# Reading substitutions in a nanobody designed against a Bacillus DUF1433 protein

The target, a DUF1433 domain-containing protein from the Bacillus cereus group: MNNKTNEEKEIVAKAEEVTIKYFKEREELDVVITGHEFSPNDFQTVFIDGHVKGDKSKTFGVGIEYGGGEYNISSRSYSKSLKLKE

The starting nanobody (VHH): QVQLQESGGGLVQAGDSLRLSCAASGRTFSINAMGWFRQAPGKEREFVAASSDYIYEADSVKGRFTISRNNAKNTVYLQMNSLKPEDTAVYYCVAAVGTSRSGLFYPGFYDYWGQGTQVTVSS

Predicted complex (target, then binder):
């Protein structure tokens, strides 16, 4: 297993943690993570995909920027059935 | 082909609101996504928001800007509230034929671009 694969696993784990925490704390939703996708390297972003626990039709994606040691939400995408508080 | 025409830009003060409109004409039946990018002087084009089956929004405009779309009029809108000097930019309407969960955030995904409308927010 190479350093890139281990680094990517670490990035995904932290990005998933940020995503779950965001939904719980800011949107008051429990969520299920279903996948991820890395952006092109020049943007250093991972997109975390999932849905609301108990309702697979309420889907989302959250873009997390991970350069520089911090993990920050940069974007959101969501199905029109998913009503967000903010 | 598809032509996009923006309107609604202008000079406003911080805290003001503006509503941008973009009308599509031509072969509009093929458009899957419409949205907005912006470019401040000396900076790269920045994603603002897009509408397809999903709503896509940049974190920098969360809670302040709202995208909406009238498919019957082939028109997308950007309601911009609580404007800040950092929102100063040329705003481009964009449209794409394809779909992509992550691609909509990047300029290369979009097949059609408007000429841009200037928004200037003074402090």
């Amino acid at each position: 297993m190479n350093n890139k694969t281990n680094e990517e696993k670490e990035i995904v784990a932290k990005a998933e943690e940020v995503t779950i925490k965001y939904f719980k704390e800011r949107e008051e939703l429990d969520v299920v993570i279903t996948g991820h996708e890395f952006s092109p390297n020049d943007f250093q972003t991972v997109f975390i995909d999932g849905h609301v626990k108990g309702d697979k039709s309420k889907t989302f994606g959250v873009g997390i920027e991970y350069g520089g040691g911090e993990y920050n939400i940069s974007s959101r995408s969501y199905s029109k059935s998913l009503k967000l508080k903010e | 082909q598809v032509q996009l025409q923006e309107s609604g830009g202008g000079l406003v003060q911080a805290g003001d609101s503006l509503r941008l409109s973009c009308a599509a004409s031509g072969r509009t039946f093929s458009i899957n996504a419409m949205g907005w990018f912006r470019q401040a002087p000396g900076k790269e084009r920045e994603f603002v928001a897009a509408s397809s089956d999903y709503i896509y929004e940049a974190d920098s405009v969360k809670g302040r800007f709202t995208i909406s779309r009238n498919n019957a009029k082939n028109t997308v809108y950007l309601q911009m509230n609580s404007l800040k000097p950092e929102d100063t930019a040329v705003y481009y309407c964009v449209a794409a034929v394809g779909t992509s969960r992550s691609g909509l955030f990047y300029p290369g995904f979009y097949d059609y671009w408007g000429q841009g409308t200037q928004v200037t927010v003074s402090s």

The site centers on the target's strand from I73 to Y78 and the loop after it, including K80. Neighboring strands contribute E37, F47, D49 and T59, with P40 and F43 nearby. The nanobody approaches mainly through CDR2 and CDR3. Numbering is sequential along each chain and follows no antibody scheme.

Every structure here, and every gain, loss or tie, is a computational estimate and not a measurement. Each candidate is built on, and compared with, the best design so far, which I'll call the incumbent.

## 1. S52R

For this binder, S52R is predicted to hinder binding. S52, in CDR2, hydrogen-bonds to the target's K80 through the backbone, an interaction that needs no long side chain. The arginine variant has no reliable binding pose, so its contacts are unknown. Plausibly the extra bulk disturbs the loop.

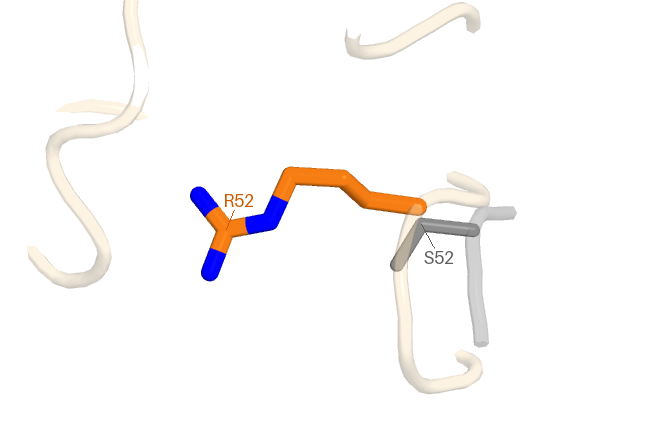
S52R, with the old side chain in gray and the new in orange; target residues would be blue, but none is close enough to draw. In every panel, a dashed line is a polar contact in that particular model; the text counts only contacts that most of the models share.

## 2. Y56F

The Y56F variant is predicted to engage the target about as strongly as the incumbent does. This CDR2 ring rests against the target's S77 with or without its hydroxyl, suggesting that the hydroxyl contributes little. The binder's D59 loses contact with target I73 at no evident cost. The incumbent stays.

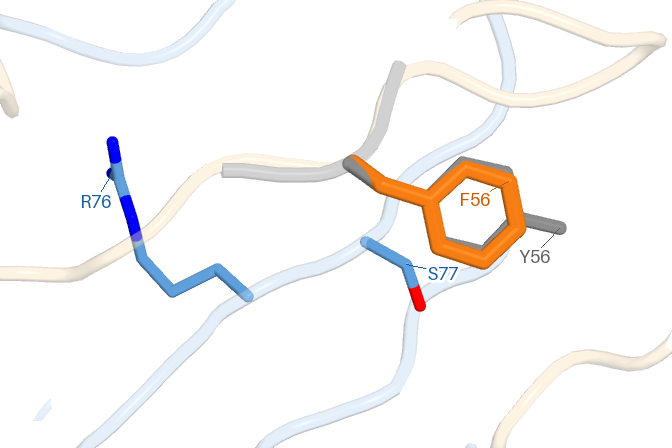
Y56F with target residues R76 and S77.

## 3. S51T, D53L and Y106L

Think of S51T, D53L and Y106L together as a predicted downgrade to binding. In CDR2, S51 and D53 only graze the target's K80, while Y106 in CDR3 lies against its P40, F43 and F47. Leucine may fit that patch of rings less well than tyrosine, but the variant cannot be placed with confidence, and any of the substitutions could be responsible.

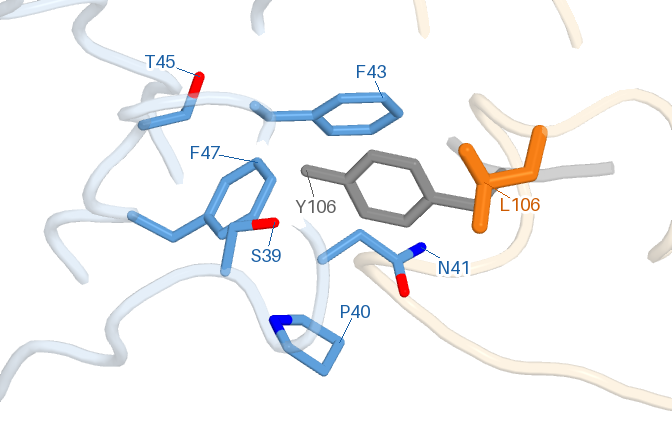
Y106L with target residues including P40, F43 and F47.

## 4. E57Q, G103S and Y106H

With E57Q, G103S and Y106H, the predicted effect on binding is unfavorable. E57, in CDR2, pairs backbones with the target's R76 and forms a salt bridge to it, which neutral glutamine cannot do. In CDR3, G103 has no consistent target contact, and histidine at 106 offers the hydrophobic patch a smaller, more polar ring. No trustworthy pose emerges, and the effects cannot be separated.

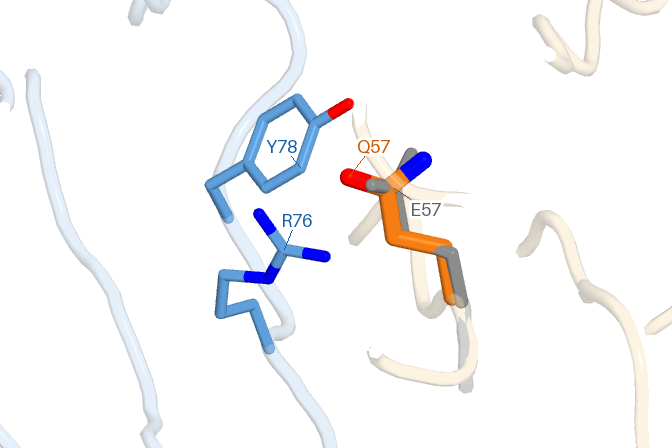
E57Q with target residues R76 and Y78.

## 5. Y54G

Y54G is expected to hinder this nanobody's binding. The CDR2 tyrosine hydrogen-bonds to the target's T59 and lies across T59, S77, Y78 and S79. Glycine removes that whole side chain and makes the backbone more flexible, either of which could explain why the model no longer settles on a pose.

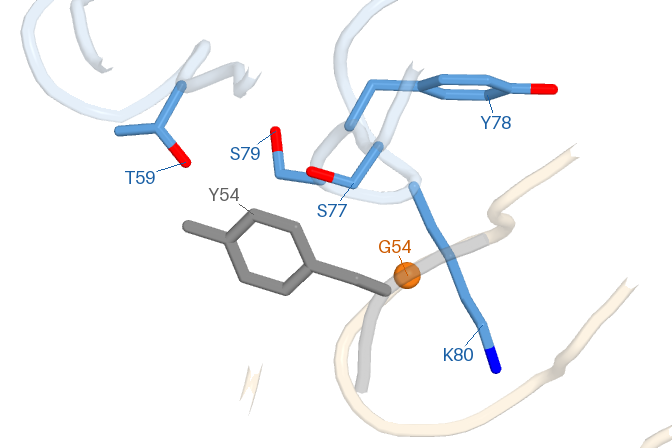
Y54G, laid onto the earlier design's pose, with target residues T59 and S77 through K80.

## 6. Y56A

The Y56A variant is modelled to bind about as strongly as the incumbent. Even alanine reaches the target's S77 from this CDR2 position. Elsewhere in the binder, R101 gains contact with S77 and Y54 loses its hydrogen bond to target T59. The ring seems dispensable in this background, but a tie is not carried forward.

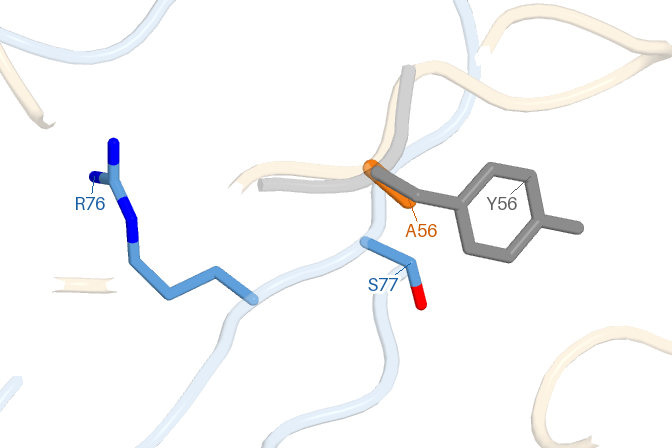
Y56A with target residues R76 and S77.

## 7. F105W

Think of F105W as a downgrade to predicted binding. F105, in CDR3, sits against the target's F47 and S75. Tryptophan preserves the aromatic character, yet the variant has no dependable pose. My inference is that the fused rings are too broad for this space.

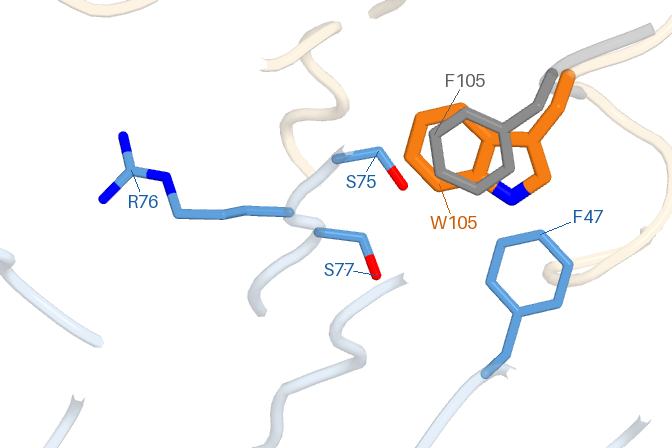
F105W with target residues F47, S75, R76 and S77.

## 8. Y54I

The computed effect of Y54I on binding is unfavorable. Isoleucine restores some of the bulk that glycine lacked at this CDR2 position, but it cannot hydrogen-bond to the target's T59 or offer a flat face to S77 through S79. The pose is again uncertain. Together, the two variants suggest that tyrosine's shape matters and that hydrophobicity alone is not enough.

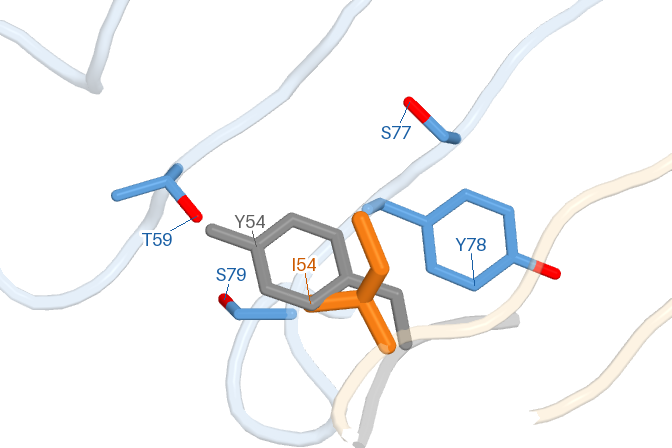
Y54I with target residues T59, S77, Y78 and S79.

## 9. Y56Q

For this binder, Y56Q hinders predicted binding. Glutamine replaces the CDR2 ring beside the target's S77, and no convincing pose results. Since both phenylalanine and alanine are tolerated in this background, size alone cannot be the reason. A flexible polar side chain may suit the spot poorly, but the contacts don't settle it.

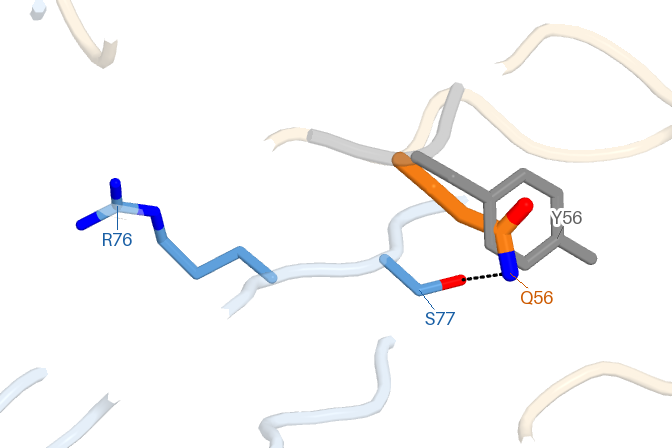
Y56Q with target residues R76 and S77.

## 10. S52F

The S52F variant is expected to engage the target less strongly than the incumbent does. As with arginine, the model cannot place it reliably, so the backbone hydrogen bond to target K80 is in doubt. A charged and an uncharged large residue now give the same result, which points to limited room within CDR2.

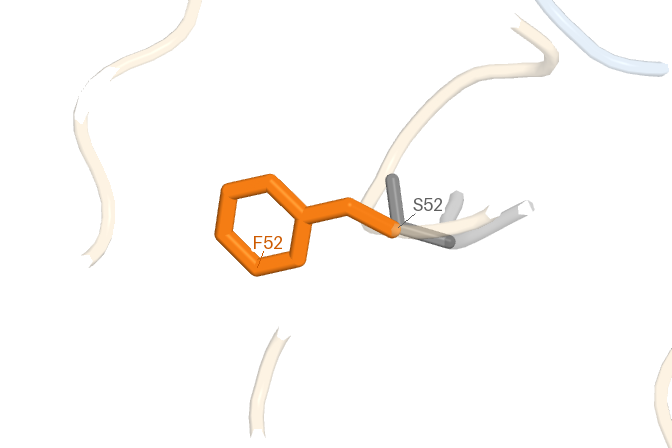
S52F, with no target residue close enough to draw.

## 11. S51W

Think of S51W as a predicted upgrade to binding. Where serine only brushes the target's K80, tryptophan lies against it, and a broad aromatic face is a good partner for lysine's long hydrocarbon stem. Also in CDR2, D53 gains a backbone hydrogen bond to K80.

In the binder's framework, K62 loses an unfavorable approach to the target's positively charged R76, along with a contact to E86. The firmer hold on K80 is the likeliest source of the gain. W51 is carried forward in the new incumbent.

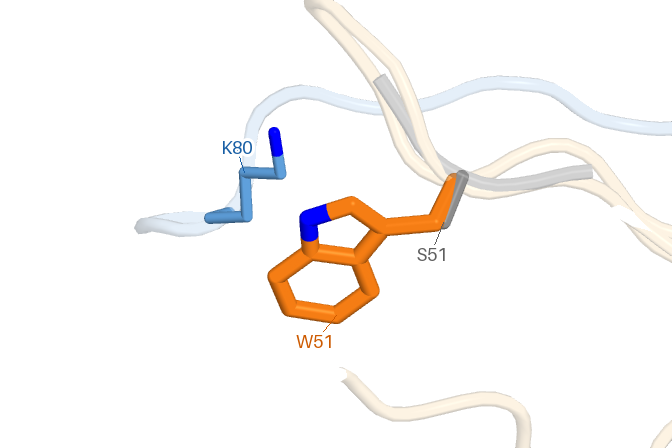
S51W with target residue K80.

## 12. I55V, G103S and F105M

For I55V, G103S and F105M together, the predicted effect on binding is strongly unfavorable. I55, in CDR2, pairs backbones with the target's Y78 and nestles against Y78 and K80, where valine has less reach. In CDR3, methionine removes the ring facing target F47 and S75, while serine may restrict the loop at G103. Without a credible pose or separate variants, none can be singled out.

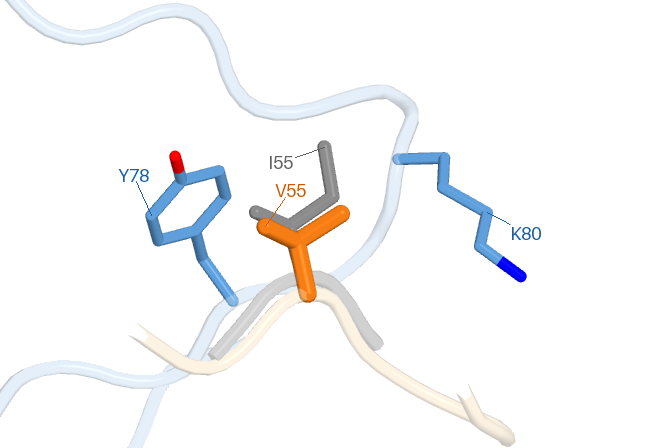
I55V with target residues Y78 and K80.

## 13. E57F

E57F is predicted to hinder binding severely. The CDR2 glutamate combines a backbone hydrogen bond and a salt bridge to the target's R76 with contact to Y78. Phenylalanine could in principle lie against either, but it gives up the negative charge and adds rigid bulk. The model finds no secure pose, suggesting that a ring is a poor replacement for the acid here.

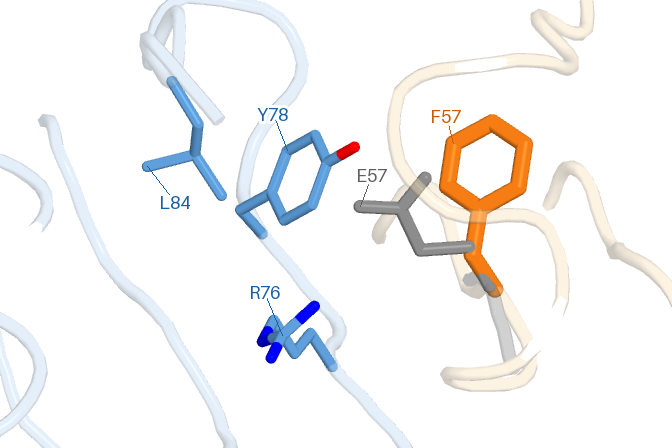
E57F with target residues R76, Y78 and L84.

## 14. S102Y

The S102Y variant is predicted to engage the target far more strongly than the incumbent does. Serine at this CDR3 position hydrogen-bonds to the target's E37 and touches F47. Tyrosine gives up that bond but spreads over E37, F47, D49 and G61, and hydrogen-bonds to D49. Glycine has no side chain, so G61 probably leaves a shallow space that the ring can fill.

Elsewhere, the binder's Y54 loses its hydrogen bond to target T59 and its contact with S77, and K62 trades a like-charge approach to target R26 for one to R76. The new packing apparently outweighs any cost. Y102 joins W51 in the incumbent.

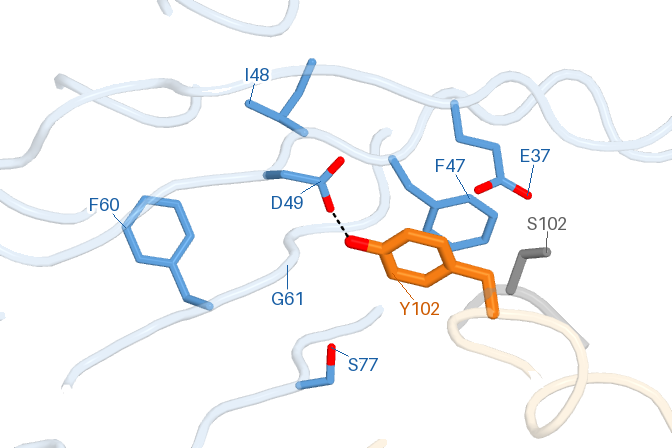
S102Y with target residues including E37, F47, D49 and G61.

## 15. S52A, D59S and Y102T

Think of S52A, D59S and Y102T as a large downgrade to modelled binding. In CDR2, A52 keeps the backbone hydrogen bond to the target's K80. S59 still pairs with target S74 and hydrogen-bonds to the backbone of I73, but lacks the salt bridge that D59 makes to R76 in the incumbent. In CDR3, T102 touches target E37 and F47 and hydrogen-bonds to E37, but leaves D49 and G61.

The binder's Y54 recovers its contacts with T59 and S77, and R101 forms a salt bridge to D49, while K62 loses one to target E27. Losing the ring at 102 is a reasonable suspect, though it is not isolated here.

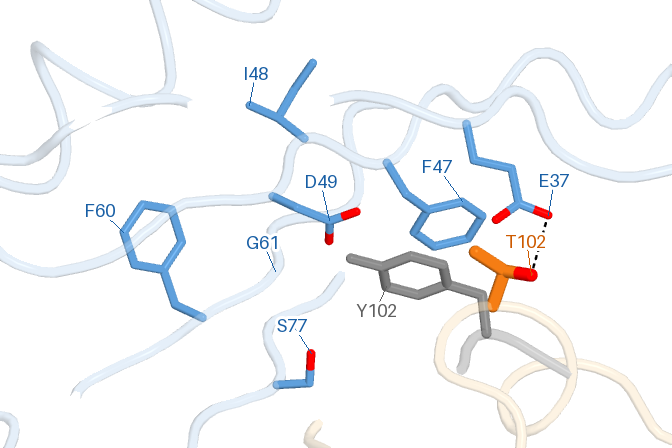
Y102T with target residues including E37, F47, D49 and G61.

## 16. Y56K, R101K and Y102V

The expected effect of Y56K, R101K and Y102V on binding is strongly unfavorable. Lysine replaces both the CDR2 ring beside the target's S77 and the CDR3 arginine that now hydrogen-bonds to S77. Valine at 102 has neither tyrosine's reach across the target's strands nor a hydroxyl for D49. The variant has no well-defined pose, and how the loss divides among the three is unknown.

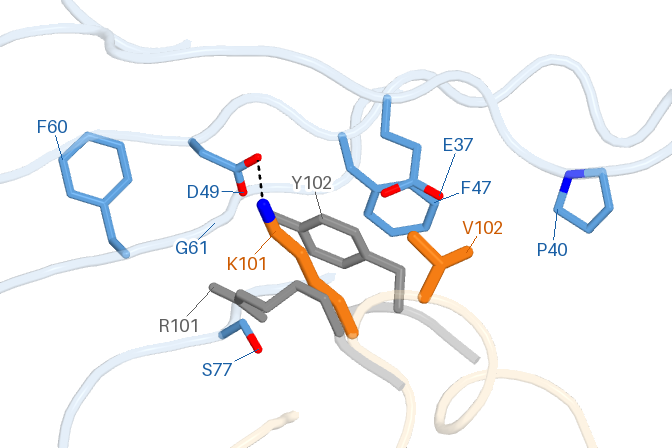
Y102V and R101K with target residues including E37, F47, D49 and S77.

## 17. Y56A

For this incumbent, Y56A is predicted to hinder binding greatly, although it was neutral in candidate 6. Alanine still touches the target's S77. The binder's R101 gains contact with target F60 and a hydrogen bond to the S77 backbone, while Y54 loses contact with S79.

Those modest shifts don't account for so large a drop. The background now includes W51 and Y102, and the lesson is that a neutral substitution needs retesting once other positions change.

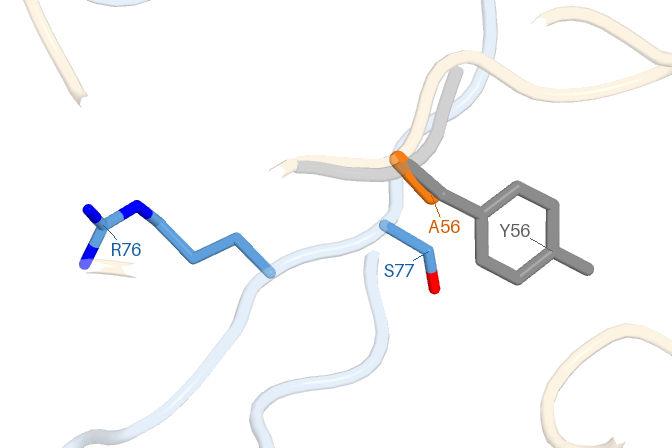
Y56A with target residues R76 and S77.

## 18. I55L, A58T and F105Y

The variant with I55L, A58T and F105Y is computed to bind more strongly than the incumbent. In CDR2, L55 preserves the backbone pairing with the target's Y78 and the contacts with Y78 and K80. T58, like alanine, only skims target S74 and S75. In CDR3, Y105 keeps the ring against target F47 and S75 and adds a hydrogen bond to S75. The binder's K62 also gains a hydrogen bond to the backbone of target K85.

Adding a polar partner for S75 while keeping a single ring is an appealing explanation, but no variant tests it alone. All three substitutions are carried forward.

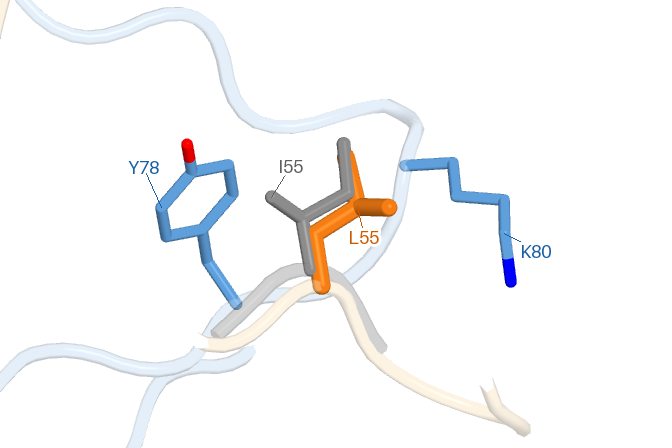
I55L with target residues Y78 and K80.

## 19. S100G, Y102S and Y105F

Think of S100G, Y102S and Y105F as a steep downgrade to expected binding. All lie in CDR3. S100 has no lasting target contact, though glycine could loosen the loop. The other two restore the starting residues, removing the broad ring at 102 and the hydroxyls available to target D49 and S75. No reliable pose remains. This agrees with the earlier gain from Y102 without separating the three effects, and the incumbent stays.

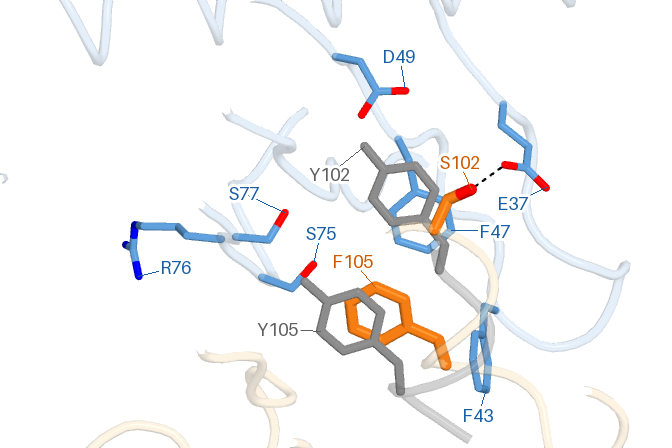
Y102S and Y105F with target residues including E37, F47, D49 and S75.

## The resulting design

The best design is candidate 18, which carries S51W, I55L, A58T, S102Y and F105Y. It is predicted to bind far better than the starting nanobody, and its interface is modelled with confidence.

Its sequence: QVQLQESGGGLVQAGDSLRLSCAASGRTFSINAMGWFRQAPGKEREFVAAWSDYLYETDSVKGRFTISRNNAKNTVYLQMNSLKPEDTAVYYCVAAVGTSRYGLYYPGFYDYWGQGTQVTVSS

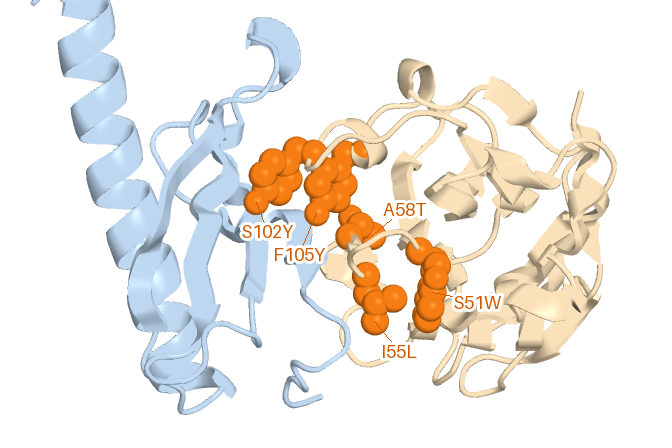
The final complex, with the target in pale blue, the binder in pale orange and the side chains that differ from the start as orange spheres.

## What this target wants from a binder

The predictions favor a CDR2 that runs along the target's strand, with binder positions 55, 57 and 59 pairing backbones with Y78, R76 and S74. Around that pairing, they favor tryptophan at 51 against target K80, a small residue at 52, tyrosine at 54, leucine or isoleucine at 55, and a ring at 56. Acids at 57 and 59 suit the surroundings of target R76, although only D59 forms the salt bridge in the final model. Framework K62 adds a salt bridge to target E27.

In CDR3, the predictions favor tyrosines. The best supported is Y102, which covers target E37, F47, D49 and G61 and hydrogen-bonds to D49. Y105 meets target F47 and S75, and Y106 lies against P40 and F43, though the evidence for these two comes largely from combined substitutions. R101 supplies a hydrogen bond to target S77.

The predictions disfavor bulk at binder position 52, glycine or isoleucine at 54, glutamine at 56, phenylalanine at 57 and tryptophan at 105. They also disfavor alanine at 56 once W51 and Y102 are present, and every combination tried that removes the ring from 102.